Designing an antibody Fv against a bacterial BRCT domain-containing protein

The target was a bacterial BRCT domain-containing protein, or possibly one domain of it: MISGKSFAFTGEMTTMSRKHAQEEVLRRGGSIPSSVTRELDFLVVGSKNSPLINNGNGKKGKKLRKVEELNQRGDKIQIITEGQFIDMLQVEM

The starting Fv, numbered sequentially along each chain, was: VH: QITLKESGPTLVKPTQTLTLTCTVSGFLLSSAVMHWIRQPPGKALEWLGVISTQGRTGYNAAFMSRLTITKDNSKNQVVLTMNNMDPVDTATYYCARTESYYFYFDYWGQGTLVTVSS VL: DIQMTQSPSSLSASVGDRVTITCKASQDIRKYLAWYQQKPGKAPKLLIYDASNRATGVPDRFSGSGYGTDFTFTISSLQPEDIATYFCQQTFSFPLTFGQGTKLEIK

Here is the predicted structure of the unmutated complex.
Amino acid sequence: MISGKSFAFTGEMTTMSRKHAQEEVLRRGGSIPSSVTRELDFLVVGSKNSPLINNGNGKKGKKLRKVEELNQRGDKIQIITEGQFIDMLQVEM
Amino acid sequence: QITLKESGPTLVKPTQTLTLTCTVSGFLLSSAVMHWIRQPPGKALEWLGVISTQGRTGYNAAFMSRLTITKDNSKNQVVLTMNNMDPVDTATYYCARTESYYFYFDYWGQGTLVTVSS
Amino acid sequence: DIQMTQSPSSLSASVGDRVTITCKASQDIRKYLAWYQQKPGKAPKLLIYDASNRATGVPDRFSGSGYGTDFTFTISSLQPEDIATYFCQQTFSFPLTFGQGTKLEIK
């Protein structure tokens, strides 16, 4: 479910640009916060040049590390793959 | 060469359950997004619902209470089940495929006319 | 739900004429509009997607334009094989909805 949920993106996507992904969230009633906070519902990890075992890739690493830190504090931010995000887009609009 | 073909009964009595099967070829159903759409005679097309690559569904609220879409990737089949049929449900039923996260349909089945009559 | 209203409901024109059909959405759908051709007894054929992009294999005489709520479909020079019903579809939100169609006839 995208409606009423907030999304952040890290890592390069293979299916669409980040701007386009954000637009698809917005038109489904989701939101794109300016920063990662404890209130974030989803972090989407792009699949291009950044497999799940990738560590040390600068830009992507900061958001993922922040989310992991917040989740250790007890927050429940869902980390989802690009493929899982695309599947959400296929059934909700 | 991509093909989609609807099959099932062409005549259904009121209150009965309609089951239609869309058989596909030329692509992996596990990688496809499939829809059911109907067209009452002389009227606009009506979107019924969608089944995602991972088997999640989205339904038109107008039909949600009596509509089920399922698929079997190994059989290349998408199945529409519609309960409590009424004469107003008389229509040509189509299955259709969309690409990725787009919602315009460039792959359609031939359609099958279902008449709901006593 | 988003309502799609087409105009005119029917149209008669001569071979070679420029034909224009309009589609109006009940709310802003940005570019997310498709046009279809449907001949009797056949499944619809996609002509235009995202308001203005011609689908693969569609002749250049077919075009579309618009953004927001008001959309136009044009056949620049009508051909005998263009006898069909034409309708729009919004691709913006579920439920996906379709115009009632414009029946095009050749004089």

All structures and binding effects here were predicted by computer rather than measured.

The first candidate was heavy-chain T53->D, replacing a CDR-H2 threonine that hydrogen-bonded to target D87 and Q90. Relative to the starting sequence, it was predicted to be highly detrimental to binding. The complex could not be modelled reliably, perhaps because the new negative charge repelled target D87.

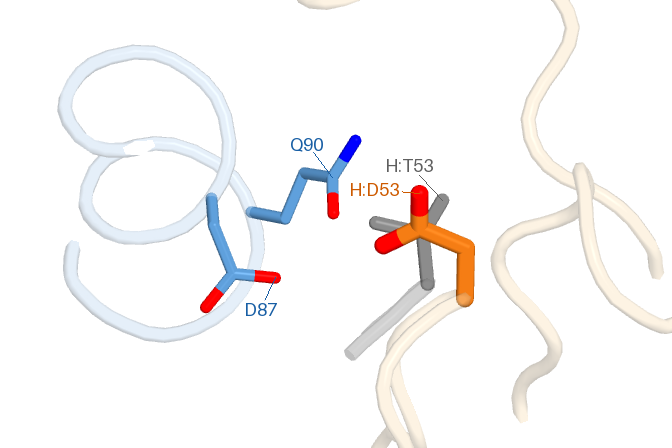
Heavy-chain T53->D is overlaid on the parent pose near target D87 and Q90, with the old side chain gray, the new one orange and target residues blue. These views use one predicted model apiece and draw its polar contacts as dashes; the text goes by what most predictions agree on, which may be fewer bonds.

Heavy-chain A32->G altered a CDR-H1 residue with no lasting target contact. Predicted affinity improved, and this became the parent sequence, the base for further substitutions. Glycine made no lasting contact either, so the contacts did not explain the gain.

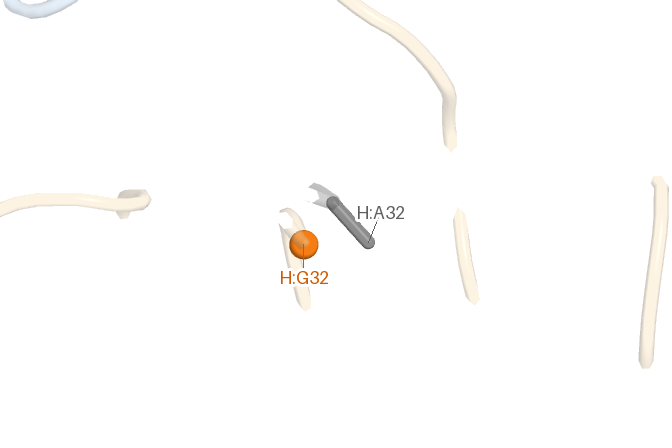
Heavy-chain A32->G is shown, with no target residue close enough to draw.

Next came heavy-chain S100->T in CDR-H3, where the serine's backbone hydrogen-bonded to target Q90. It hurt predicted binding. That bond survived and heavy-chain R56 gained a salt bridge to target E92, but heavy-chain T53 and Q54 lost hydrogen bonds to target D87, and light-chain F94 lost its backbone bond to target M93. The branched threonine may have nudged neighboring loops out of position.

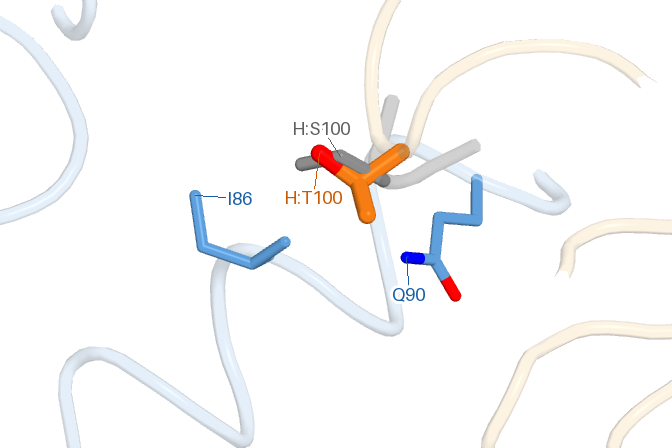
Heavy-chain S100->T is shown with target I86 and Q90.

Heavy-chain F103->I replaced a CDR-H3 ring lying against target Q90 and M93. Basically, it pushed predicted binding downward. Isoleucine reached only M93, and hydrogen bonds to target D87 and M93 disappeared elsewhere, despite new bonds to target E92 and R27. The broad ring probably spanned a gap that isoleucine could not.

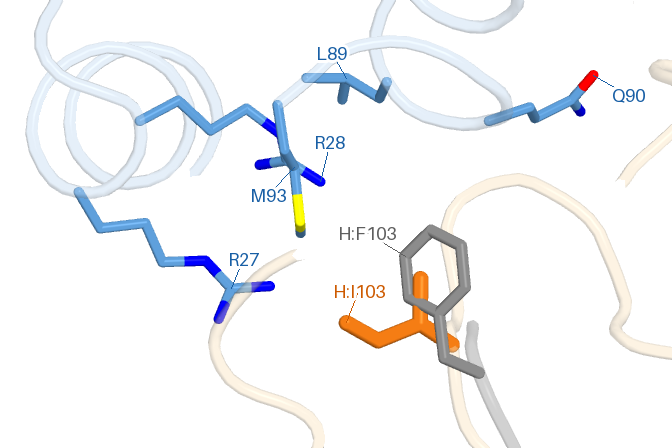
Heavy-chain F103->I is shown with target R27, R28, L89, Q90 and M93.

Heavy-chain V50->N changed a CDR-H2 valine resting on target V91. This was predicted to be detrimental relative to the parent sequence. Asparagine hydrogen-bonded to the backbone of target Q90 instead, while light-chain F94 gained contact with Q90 but lost its backbone bond to target M93. A polar bond seemed a poor exchange for hydrophobic packing.

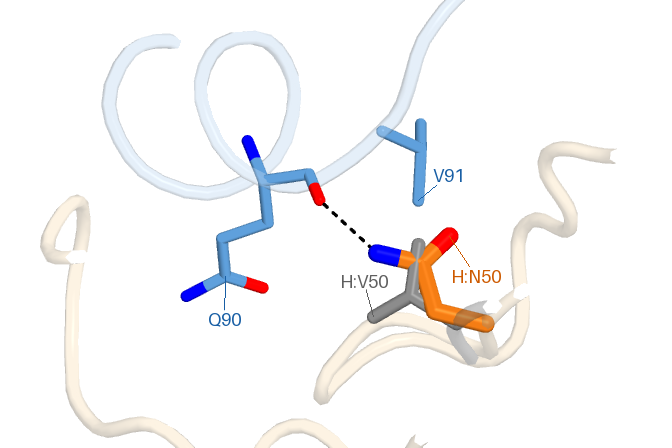
Heavy-chain V50->N is shown with target Q90 and V91.

Light-chain F92->V replaced a CDR-L3 phenylalanine that lay against target R27 and bonded to it through the backbone. Predicted affinity declined sharply. Valine only grazed R27, and although heavy-chain Y101 found new contacts, heavy-chain hydrogen bonds to target D87 and Q90 were lost. The ring likely gave the long arginine side chain a flat resting surface.

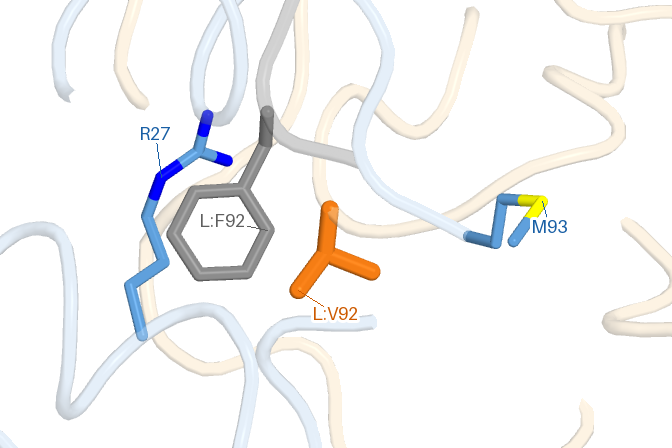
Light-chain F92->V is shown with target R27 and M93.

Then came light-chain Y32->T, at a CDR-L1 tyrosine that also leaned on target R27. It badly hurt predicted binding. No dependable binding arrangement emerged, and threonine may have been too short to support the arginine.

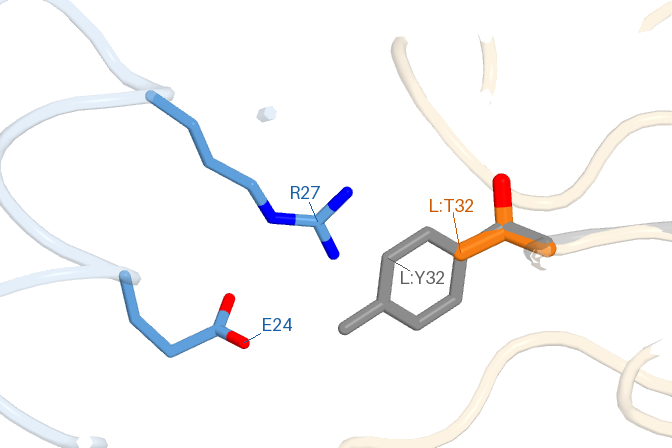
Light-chain Y32->T is overlaid on the parent pose near target E24 and R27.

Light-chain Y32->E put a negative charge in place of the same ring beside target R27. It drove predicted binding far downward. Again the Fv could not be placed with confidence. Glutamate can pair with arginine, but the two substitutions together suggested that the aromatic surface mattered more here.

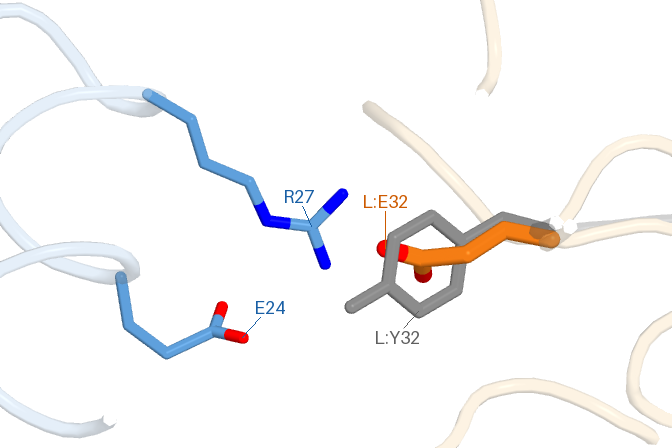
Light-chain Y32->E is overlaid on the parent pose near target E24 and R27.

Light-chain F94->I changed a CDR-L3 residue that covered target V91, E92 and M93 and paired backbone to backbone with M93. The prediction was strongly unfavorable for binding. Isoleucine kept only the packing against M93, and heavy-chain T53 lost its hydrogen bond to target D87. Hydrophobicity alone was apparently insufficient.

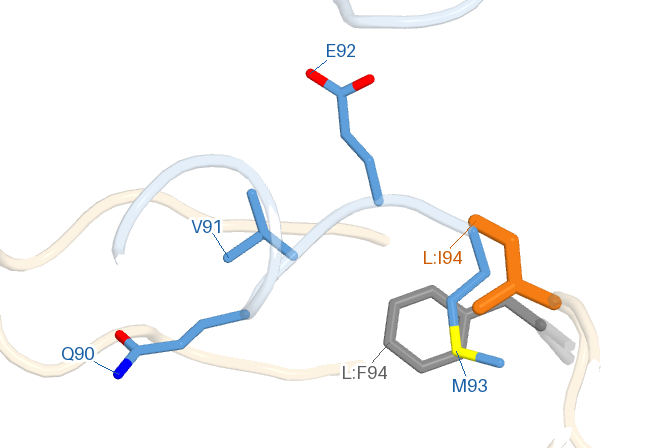
Light-chain F94->I is shown with target Q90, V91, E92 and M93.

One candidate combined heavy-chain G58->D with light-chain F92->L and S93->I. The glycine had brushed target V91, the phenylalanine had held target R27, and the serine had brushed target M93. Predicted affinity fell far below that of the parent sequence. There was no reliable model of the complex. Losing the ring echoed light-chain F92->V, but no single substitution could be blamed.

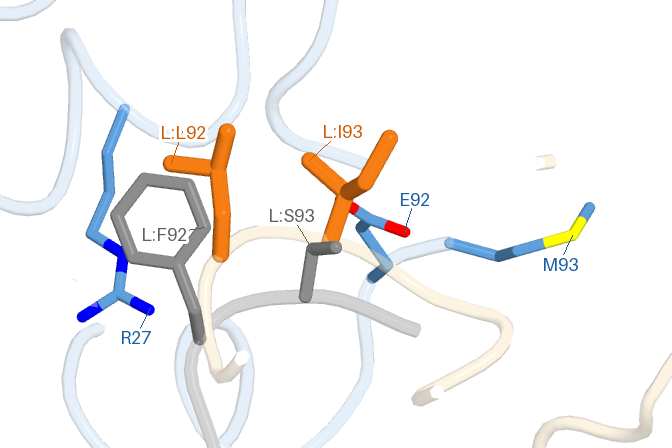
Light-chain F92->L and S93->I are shown with target R27, E92 and M93.

Another grouped heavy-chain S100->T and Y101->Q with light-chain L96->S. The serine had bonded to target Q90, the tyrosine had rested against target M16, H20 and L89, and the leucine had skimmed target M93. Together they greatly hurt predicted binding. The pose was too uncertain to interpret, although the threonine had already been unfavorable alone and the other two changes removed hydrophobic surface.

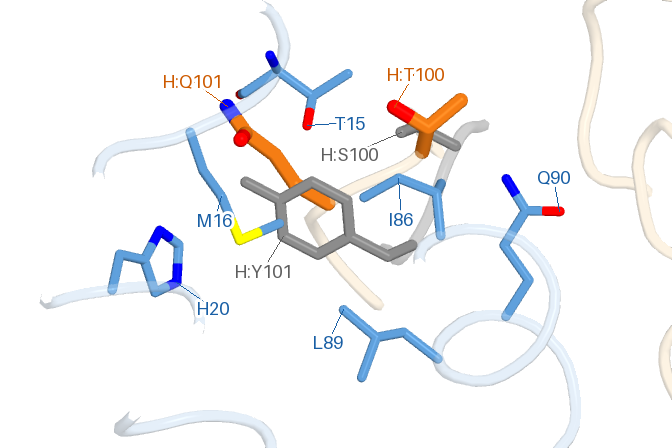
Heavy-chain Y101->Q and S100->T are shown with target residues including M16, H20, L89 and Q90.

Heavy-chain G32->A and S100->G were tried with light-chain S93->R. Of the old residues, the first had no stable contact, the second bonded to target Q90, and the third grazed target M93. Basically, the trio moved predicted binding nowhere, and the parent sequence stayed. Heavy-chain G100 kept the backbone bond, and light-chain R93 hydrogen-bonded to the backbone of target R27. Any benefit may have been offset by restoring the alanine.

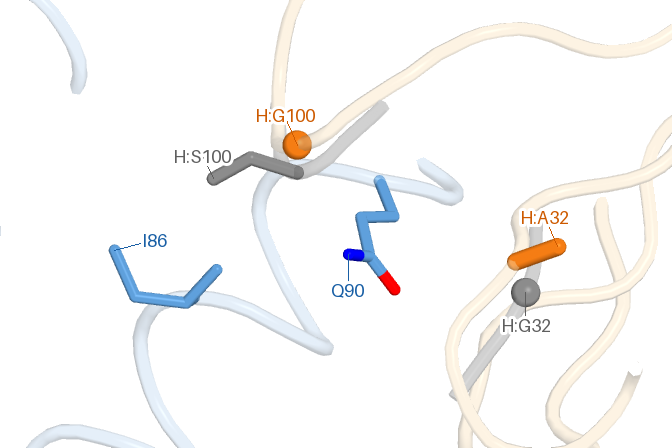
Heavy-chain S100->G and G32->A are shown with target I86 and Q90.

Light-chain F94->V revisited the ring covering target V91, E92 and M93. It was predicted to be highly detrimental to binding. Valine held no consistent contact, and heavy-chain T53 again lost its bond to target D87. Like isoleucine, valine probably lacked the reach to cover the target's C-terminal end.

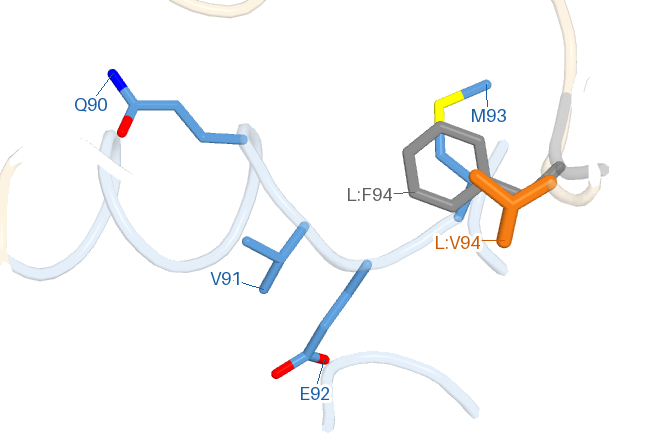
Light-chain F94->V is shown with target Q90, V91, E92 and M93.

Heavy-chain Y101->I replaced the CDR-H3 tyrosine lying against target M16, H20 and L89. Predicted affinity improved, and the substitution joined heavy-chain G32 in the parent sequence. Isoleucine retained target M16 and L89 and touched E24 instead of H20. A compact hydrophobic side chain may have fitted this methionine and leucine patch more comfortably.

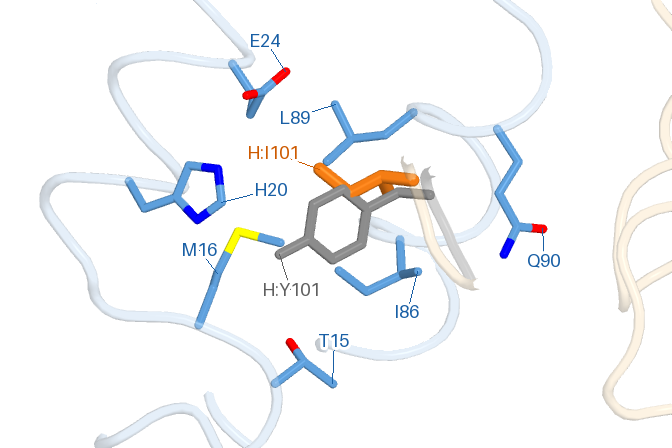
Heavy-chain Y101->I is shown with target residues including M16, H20, E24 and L89.

Next were heavy-chain Q54->F and Y102->K with light-chain S93->V. The glutamine had touched target D87 and made a backbone bond to it, the tyrosine had no persistent contact, and the serine had skimmed target M93. The combination helped predicted binding, and all three entered the parent sequence. Heavy-chain F54 kept the backbone bond while spreading across target G83, Q84 and D87 on a helix. Light-chain V93 settled against target M93, while heavy-chain K102 made no persistent contact. A helical glycine leaves room for a ring, so the wider packing was a plausible contributor, but no substitution was tested alone.

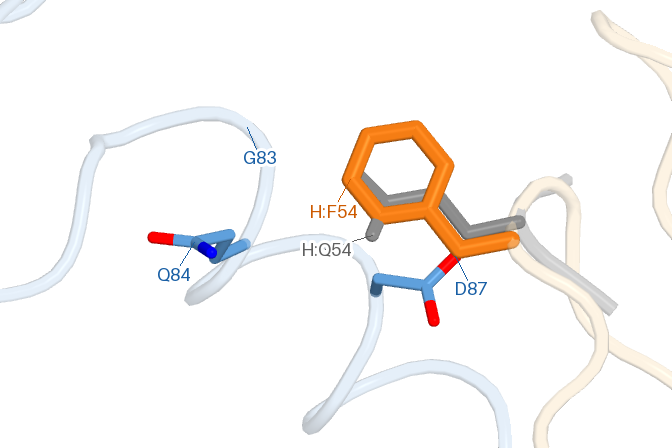
Heavy-chain Q54->F is shown with target G83, Q84 and D87.

Heavy-chain G58->D, now by itself, replaced the glycine that brushed target V91. It pushed predicted binding downward. Aspartate pressed against V91, heavy-chain R56 switched its salt bridge from target D87 to E92, and light-chain V93 and F94 lost packing against target M93 and E92, respectively. The added charge and bulk may have redirected the arginine.

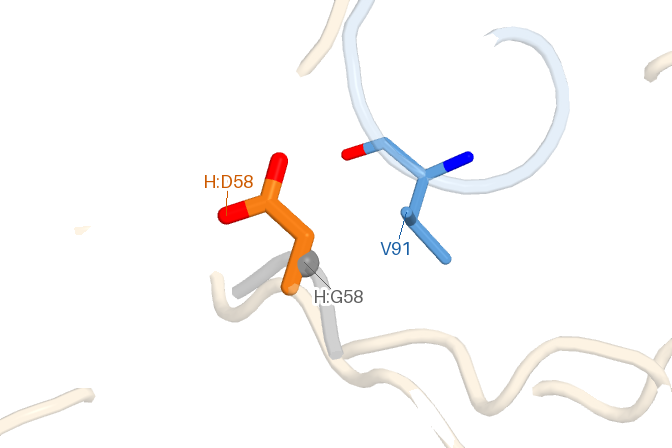
Heavy-chain G58->D is shown with target V91.

Heavy-chain T57->V changed another CDR-H2 residue at the fringe of target V91. It was predicted to be neutral for binding and was not kept. Valine made the same glancing contact, suggesting that the hydroxyl mattered little. Light-chain R30 no longer sat near the like-charged target R27, without evident benefit.

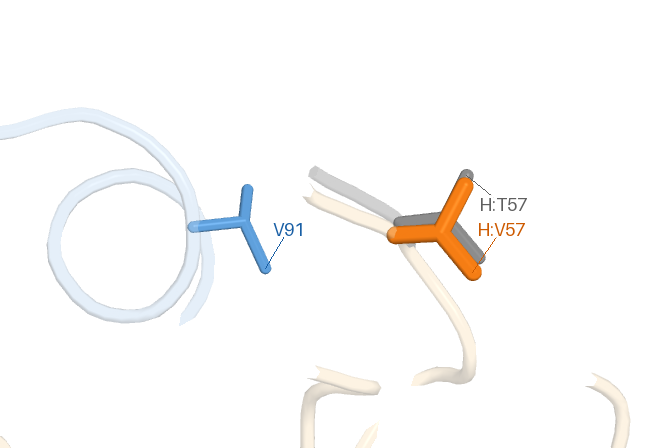
Heavy-chain T57->V is shown with target V91.

Heavy-chain T57->E and F103->R came with light-chain F92->H. The threonine had grazed target V91, the heavy-chain ring had contacted target Q90 and M93, and the light-chain ring had supported target R27. Predicted affinity declined steeply. Glutamate stayed peripheral, and histidine kept its hold on R27 and added a hydrogen bond. The new arginine bonded to the backbone of target L89 and E92 but sat near target R27 and R28, while light-chain V93 lost its packing and F94 its backbone bond with target M93. Charge repulsion was a plausible cause, though it was not isolated.

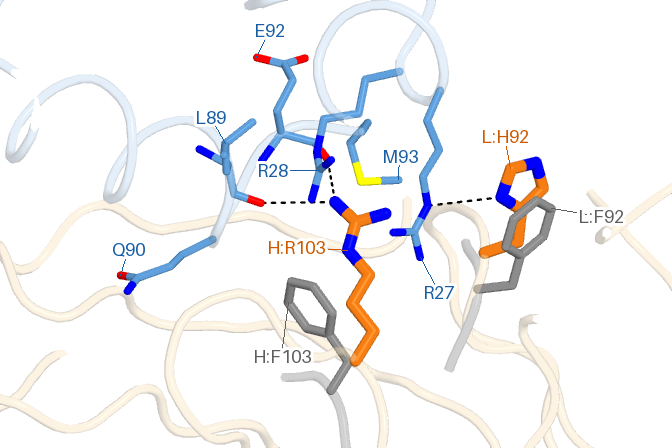
Heavy-chain F103->R and light-chain F92->H are shown with target R27, R28, L89, Q90, E92 and M93.

The best design carried heavy-chain A32->G, Q54->F, Y101->I and Y102->K with light-chain S93->V. Its interface was confidently modelled, and it was predicted to bind far better than the start.

Its sequence was: VH: QITLKESGPTLVKPTQTLTLTCTVSGFLLSSGVMHWIRQPPGKALEWLGVISTFGRTGYNAAFMSRLTITKDNSKNQVVLTMNNMDPVDTATYYCARTESIKFYFDYWGQGTLVTVSS VL: DIQMTQSPSSLSASVGDRVTITCKASQDIRKYLAWYQQKPGKAPKLLIYDASNRATGVPDRFSGSGYGTDFTFTISSLQPEDIATYFCQQTFVFPLTFGQGTKLEIK

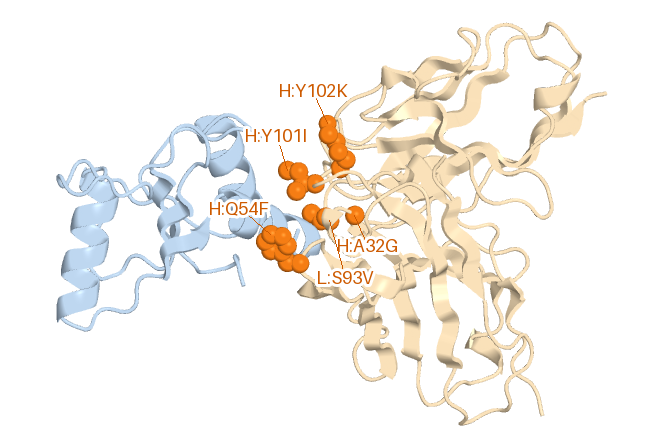
The final complex is shown with the target pale blue, the binder pale orange and the changed side chains as orange spheres.

Overall, the predictions favored a binder that gripped the target from G83 through M93 while supporting target R27. Target D87 called for hydrogen bonds from heavy-chain S52 and T53 and a salt bridge from heavy-chain R56. Aromatic rings were preferred at light-chain F92 and F94 and heavy-chain F103, and also at light-chain Y32, although it was not among the final model's main contacts. Compact hydrophobic residues suited heavy-chain V50 and I101, and glycine suited heavy-chain position 32 for reasons that remained unclear. Heavy-chain F54 and light-chain V93 added packing as part of a favorable group.

The predictions argued against shrinking those preferred rings, placing aspartate at heavy-chain 53 or 58, putting a polar asparagine at heavy-chain 50 or a branched threonine at heavy-chain 100, and, less certainly, adding positive charge at heavy-chain 103 beside target R27 and R28.